Designing an antibody Fv against a PPOX class F420-dependent enzyme

The target was a PPOX class F420-dependent enzyme from Actinomycetota: MTLNPEVRRAFDSTALAHLATVLPDGSPHSIPLWVGTRGDHIVFLTGPQSRKARNLRRDPRVALSVAPADNPYQPVIVRGRVVEWIEGDAAWEIIDEISTKYIGQPYSREQDRVVLVVEAEHQTVGLT

The starting Fv, numbered sequentially along each chain, was: VH: QITLKESGPTLVKPTQTLTLTCTFSGFSFYEVLQRDSWIRQPPGKALEWLASIYANGGKAYNPSLKSRLTVTKDTSKNQVVLTMTNMDPVDTATYYCARYYDMDSGYWGQGTLVTVSS VL: DIQMTQSPSSLSTSVGDRVTITCRASQDISYNLAWYQQKPGKAPKLLIYDADGLKSGVASRFSGSGSGTDFTFTISSLQPEDVATYFCQQYDTPPYTFGQGTKLEIK

A model of the two together, with the target as the first chain:
Amino acid sequence: MTLNPEVRRAFDSTALAHLATVLPDGSPHSIPLWVGTRGDHIVFLTGPQSRKARNLRRDPRVALSVAPADNPYQPVIVRGRVVEWIEGDAAWEIIDEISTKYIGQPYSREQDRVVLVVEAEHQTVGLT
Amino acid sequence: QITLKESGPTLVKPTQTLTLTCTFSGFSFYEVLQRDSWIRQPPGKALEWLASIYANGGKAYNPSLKSRLTVTKDTSKNQVVLTMTNMDPVDTATYYCARYYDMDSGYWGQGTLVTVSS
Amino acid sequence: DIQMTQSPSSLSTSVGDRVTITCRASQDISYNLAWYQQKPGKAPKLLIYDADGLKSGVASRFSGSGSGTDFTFTISSLQPEDVATYFCQQYDTPPYTFGQGTKLEIK
Repeated sequence: MTLNPEVRRAFDSTALAHLATVLPDGSPHSIPLWVGTRGDHIVFLTGPQSRKARNLRRDPRVALSVAPADNPYQPVIVRGRVVEWIEGDAAWEIIDEISTKYIGQPYSREQDRVVLVVEAEHQTVGLT
Repeated sequence: QITLKESGPTLVKPTQTLTLTCTFSGFSFYEVLQRDSWIRQPPGKALEWLASIYANGGKAYNPSLKSRLTVTKDTSKNQVVLTMTNMDPVDTATYYCARYYDMDSGYWGQGTLVTVSS
Repeated sequence: DIQMTQSPSSLSTSVGDRVTITCRASQDISYNLAWYQQKPGKAPKLLIYDADGLKSGVASRFSGSGSGTDFTFTISSLQPEDVATYFCQQYDTPPYTFGQGTKLEIK
């Protein structure tokens, strides 16, 4: 699904995204994180054994929201699924781009990280 | 290599203020979900969380000790500092610093024993 | 404050035996529980996070399970190097609290 321009702008901004995943008992889990875009996909990094990573291996469904700093009352909301897990040098290129966006520096290599690629299935702009 | 090192006095007299510094090596910057914590362990007793400081500068304190604790950070020096006022012999413990990004990415210092006696 | 009740307080068993330690939280902490190993004079070492996640580099004989208020830590086959004190810790709600520990010894 092609990203709506307002959605792309929000996910390319320095605002944090809030990721929702499903816990083993079916209840929701939510956590803020760094995010970016790659083509028409939303991408984020995580530890490969983090709570969110383990949730997504079992159930790939996600919801993501961003409240842009310049217009926090017009958030963007995406529902979708993880369609790809990227490791190795390809992942680190994406990770460094995300890190440079948020803090102006490449990411530290001391931590094991993977990139999860989200395909949007629904996109909403603004509060209704 | 990632390391955390606690430094400060090993002997403190009752009523004095303790200042401990945690120095992080092998870390080049603070990350968005980072949490730095101070934890102590009296000899032969359970661990006790004291304070945490988050990437955005937010702080949390153990309520039983809150009036005595201050945690600060200096990102340019890769340091987190704990100050504890009005020390008492019951505060004798090994003091640890720890850093977490997620729970799967946690690092502890080796600890420093602080003895409080006259 | 959330109290963490750990049981047993000590355990003596044989190399190769299965070890089980339990931790009960005084209120629902979801999956926000960690297990640590501590040897004398050393800092605690994280073994298990988020109730059942194995920390990278930790031996696969260690495992955790549970959610809510009841949690279990297991060593599938005790090794000599596993002699230590084991703690649970909740990180759901400050103050983050620890169990009193279980001293594990070999007969």

All structures and binding effects below were computed, not measured.

1. Note on heavy glutamate 31 to valine, valine 32 to tryptophan and tyrosine 101 to histidine, with light aspartate 52 to glutamate: predicted binding went down. Heavy Glu31 had hydrogen bonded to target Tyr107 and Gln111, heavy Val32 had rested against target Leu16 and Trp34, and light Asp52 had paired with target Arg51 and Arg54. Losing those hydrogen bonds may have hurt, but the mutant could not be placed reliably, and the parent sequence stayed.

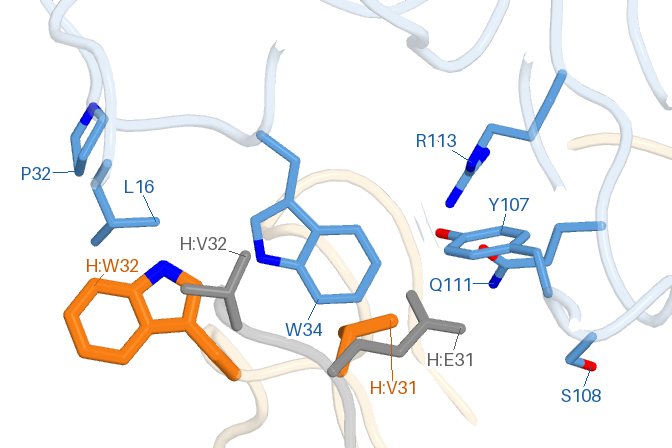
Heavy valine 32 to tryptophan and glutamate 31 to valine near target Trp34 and Tyr107, with old side chains gray, new ones orange and target residues blue. Here and below, any dashes link polar atoms that lie close in one sampled model; a bond that most other predictions lack is treated as absent in the text.

2. Heavy tyrosine 101 to glutamate, with light glycine 53 to alanine and proline 94 to alanine, was likely a setback and was dropped. Heavy Tyr101 in CDR-H3 had leaned on target Gln111, while the two light residues had made little or no contact. No dependable binding mode emerged to show which mutation mattered.

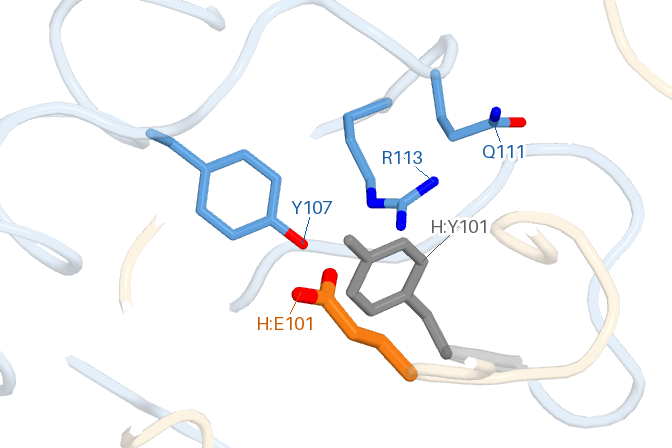
Heavy tyrosine 101 to glutamate, with target Tyr107, Gln111 and Arg113.

3. The predicted outcome of heavy glutamate 31 to arginine and tyrosine 101 to phenylalanine, with light serine 30 to valine and tyrosine 31 to phenylalanine, was a large loss. The charge reversal at heavy 31 may have repelled nearby target Arg113, though the discarded mutant's geometry was too uncertain to confirm this.

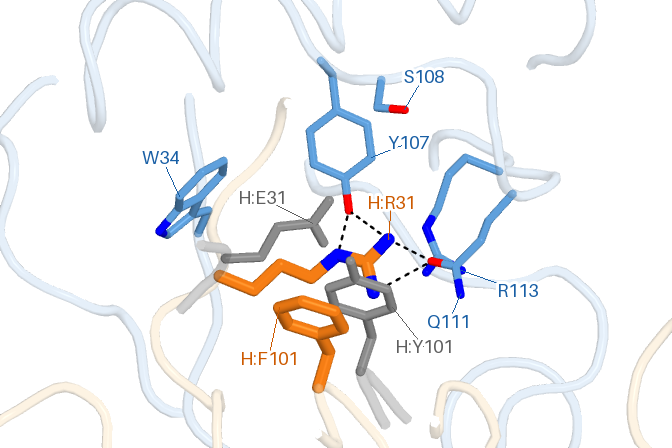
Heavy glutamate 31 to arginine and tyrosine 101 to phenylalanine, near target Tyr107, Gln111 and Arg113.

4. Introduced together, heavy phenylalanine 29 to leucine and tyrosine 101 to glycine improved the predicted affinity, giving a new parent sequence. Their respective contacts with target Ile103 and Gln111 disappeared, and the Fv shifted. Heavy Tyr30 now reached target Trp34, and heavy Met103 met target Thr46 and Arg113. Heavy Glu31 traded target Tyr107 for a salt bridge to Arg113. Removing aromatic bulk plausibly allowed a better fit, but neither mutation was tested alone.

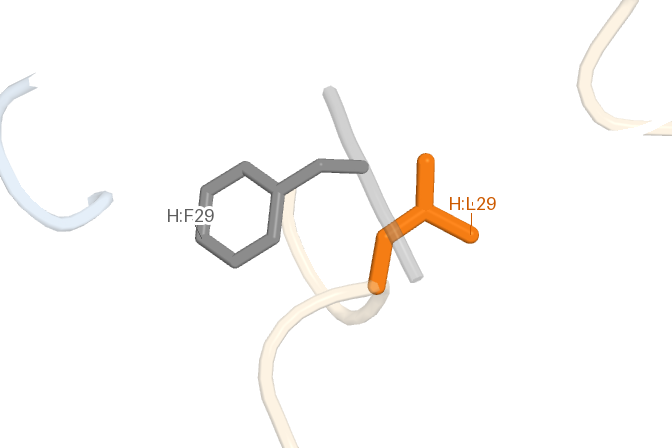
Heavy phenylalanine 29 to leucine, with the old binder superimposed on the new pose.

5. Against the parent sequence, light glycine 53 to alanine likely lost on binding and was not kept. This CDR-L2 glycine had only grazed target Arg54. With no trustworthy model of the mutant complex, the contacts did not explain the cost of one methyl group.

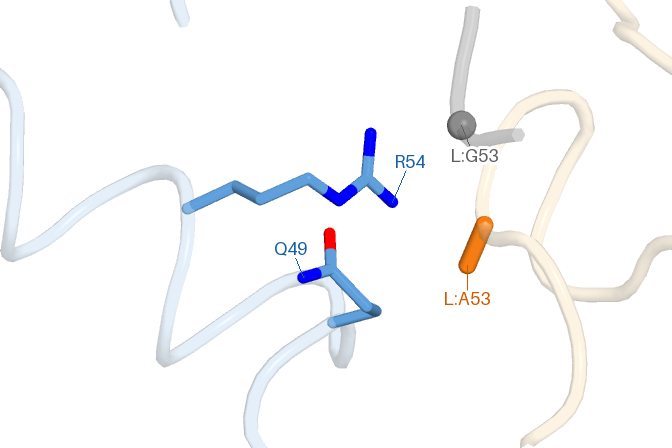
Light glycine 53 to alanine, with target Gln49 and Arg54.

6. Note on heavy phenylalanine 27 to arginine, glutamate 31 to tyrosine and aspartate 104 to glutamate, with light aspartate 52 to glutamine: predicted binding fell sharply. This removed the charges that paired heavy Glu31 with target Arg113 and light Asp52 with target Arg51 and Arg54. Those salt bridges were plausible culprits, although the rejected variant's placement was unclear.

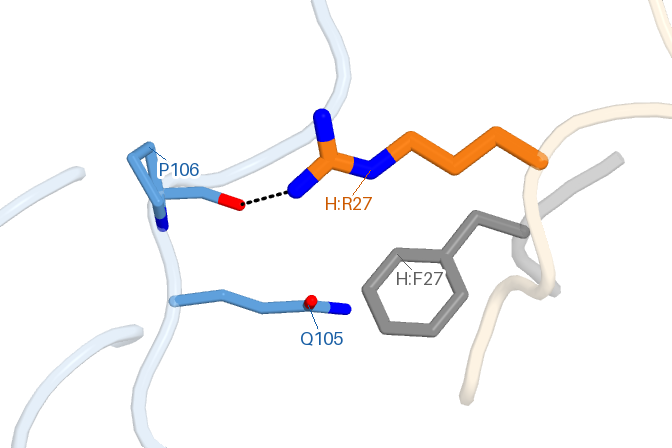
Heavy phenylalanine 27 to arginine near target Gln105 and Pro106, with the old binder overlaid on the new pose.

7. Heavy tyrosine 30 to valine with light tyrosine 31 to valine was likely a major setback. The heavy tyrosine had lain against target Trp34 and Ile103. The light one had covered target Leu23, Pro24 and Asp25, hydrogen bonding to the Asp25 backbone. Valine, short and lacking a hydroxyl, probably could not replace them. No convincing complex emerged, and both tyrosines stayed.

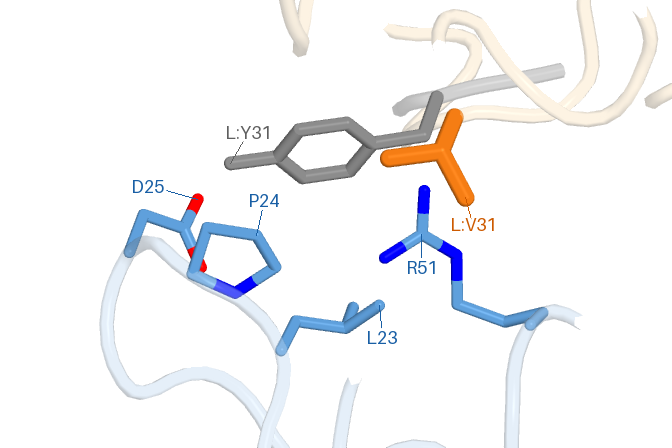
Light tyrosine 31 to valine, with target Leu23, Pro24, Asp25 and Arg51.

8. The computed outcome of light proline 94 to alanine was a loss, so proline remained. Neither residue held a steady target contact, but light Tyr31 stopped packing against target Asp25. Proline's rigidity in CDR-L3 may have supported the neighboring loop.

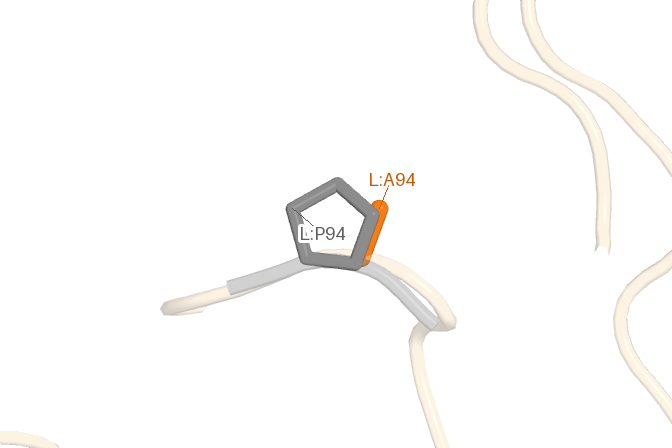
Light proline 94 to alanine, with no target residue close by.

9. Introduced into the light chain, aspartate 50 to isoleucine and glycine 53 to alanine severely compromised the predicted affinity and were dropped. Light Asp50 had contacted target Arg51 and formed a salt bridge with Arg54. The new arrangement was uncertain, but a larger loss than with alanine alone suggested that this basic patch favored the acid over a hydrophobe.

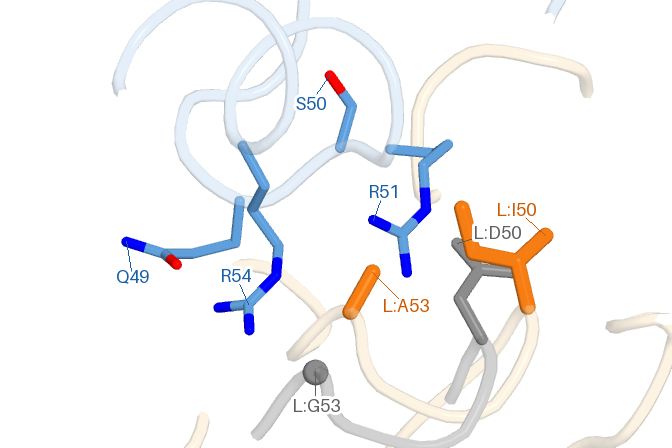
Light aspartate 50 to isoleucine and glycine 53 to alanine, near target Arg51 and Arg54.

10. Against the parent sequence, heavy serine 105 to glycine likely tied on binding. Neither residue engaged the target consistently. Heavy Glu31 regained a hydrogen bond to target Tyr107 without evident benefit, and serine was retained.

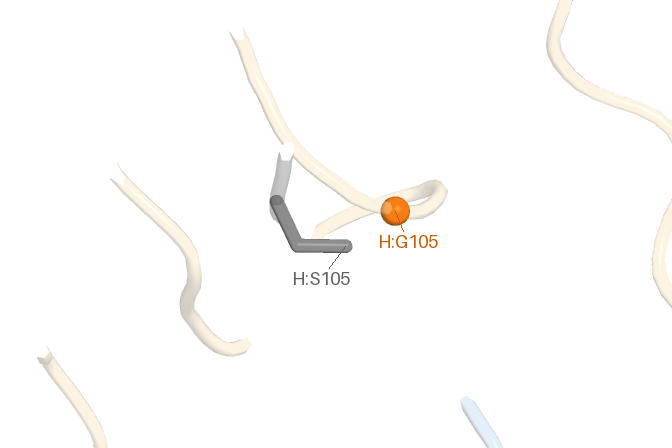
Heavy serine 105 to glycine, with no target residue nearby.

11. Note on heavy alanine 55 to proline, glycine 101 to aspartate and methionine 103 to serine, with light glycine 53 to alanine: predicted binding went up, and all four entered the parent sequence. Heavy Asp101 added a salt bridge to target Arg113. Heavy Ser103 replaced methionine's packing with hydrogen bonds to target Thr46 and the Gly47 backbone, while heavy Pro55 made no steady contact. Light Ala53, unfavorable alone earlier, now nestled against target Arg54. Better polar pairing may have driven the gain, but no single mutation could be credited.

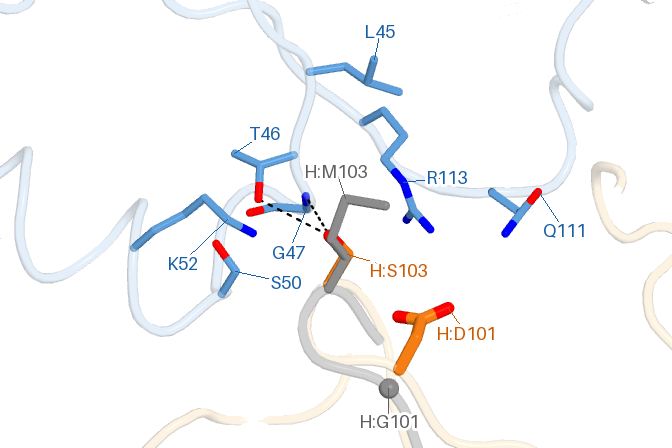
Heavy methionine 103 to serine and glycine 101 to aspartate, near target Thr46, Gly47 and Arg113.

12. Heavy aspartate 102 to glutamate and serine 103 to methionine, with light asparagine 32 to aspartate and alanine 53 to glycine, was likely a wash and was not adopted. Heavy Glu102 preserved the salt bridge to target Lys52. Heavy Met103 exchanged hydrogen bonds for packing against target Leu45, Thr46 and Arg113, while light Gly53 only brushed target Arg54. Gains and losses may have canceled.

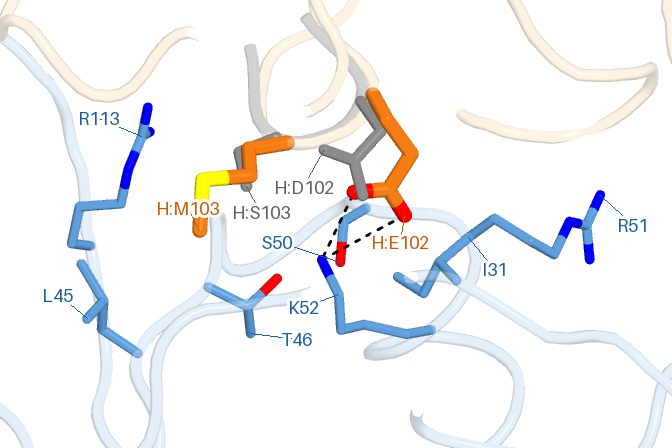
Heavy serine 103 to methionine and aspartate 102 to glutamate, near target Thr46, Lys52 and Arg113.

13. The predicted outcome of heavy tyrosine 54 to threonine and alanine 60 to aspartate, with light threonine 93 to serine, was an improvement, and all three were carried forward. None of these CDR-H2 and CDR-L3 positions steadily touched the target before or after, so contacts offered no explanation.

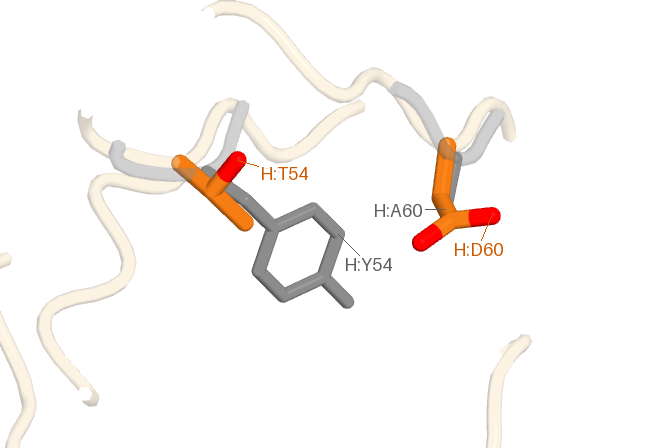
Heavy tyrosine 54 to threonine and alanine 60 to aspartate, with no target residue in range.

14. Introduced together, heavy valine 32 to isoleucine, glutamine 34 to methionine and serine 103 to valine, with light alanine 53 to glycine, compromised the modelled affinity. Heavy Ile32 lost valine's contact with target Leu33, and heavy Val103 lacked serine's hydrogen bonds. Heavy Gly26 and Ser28 also lost hydrogen bonds to target Ser108 and Gln111, respectively. Any of these might have contributed, and the parent sequence stood.

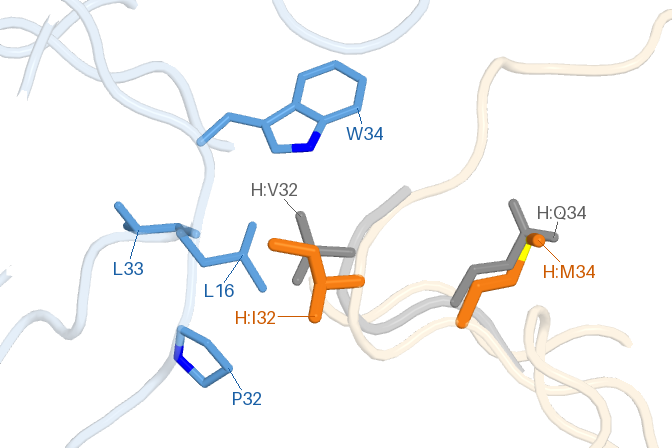
Heavy valine 32 to isoleucine and glutamine 34 to methionine, with target Leu16, Pro32, Leu33 and Trp34.

15. Against the parent sequence, heavy glycine 106 to phenylalanine likely won on binding and was kept. Neither residue made a lasting target contact. Replacing a flexible glycine may have steadied CDR-H3, but the contacts did not show a cause.

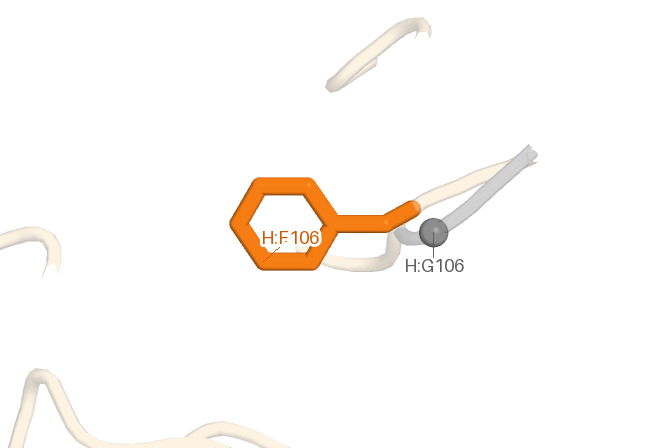
Heavy glycine 106 to phenylalanine, with no target residue nearby.

The best design combined steps 4, 11, 13 and 15 and was predicted to bind far better than the start: VH: QITLKESGPTLVKPTQTLTLTCTFSGFSLYEVLQRDSWIRQPPGKALEWLASITPNGGKDYNPSLKSRLTVTKDTSKNQVVLTMTNMDPVDTATYYCARYDDSDSFYWGQGTLVTVSS VL: DIQMTQSPSSLSTSVGDRVTITCRASQDISYNLAWYQQKPGKAPKLLIYDADALKSGVASRFSGSGSGTDFTFTISSLQPEDVATYFCQQYDSPPYTFGQGTKLEIK

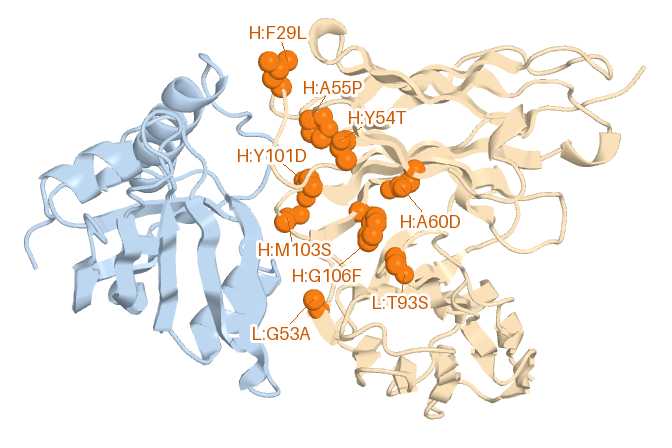
The final complex, with the target pale blue, the binder pale orange and side chains that differ from the start as orange spheres.

Overall, the predictions favored acids facing the target's arginines: heavy Glu31 and Asp101 at target Arg113, light Asp50 at target Arg51 and Arg54, and light Asp52 at target Arg54. Either acid seemed acceptable at heavy 102, beside target Lys52.

For packing, they favored heavy Tyr30 against target Ile103, light Tyr31 against target Leu23 and Pro24, and compact heavy Val32 against target Leu16 and Pro32 through Trp34. Heavy Gly26, Ser28 and Glu31 supplied hydrogen bonds to the target loop spanning Tyr107 to Gln111. Serine and methionine both appeared workable at heavy 103, though serine's hydrogen bonds were not among the final contacts. Away from the interface, single mutations supported light Pro94 and heavy Phe106.

The predictions argued against stripping the interface acids or shrinking both tyrosines to valine. Variants that enlarged heavy Val32 also fared worse. These warnings all came from combined mutations, so the cost of each alone remained uncertain.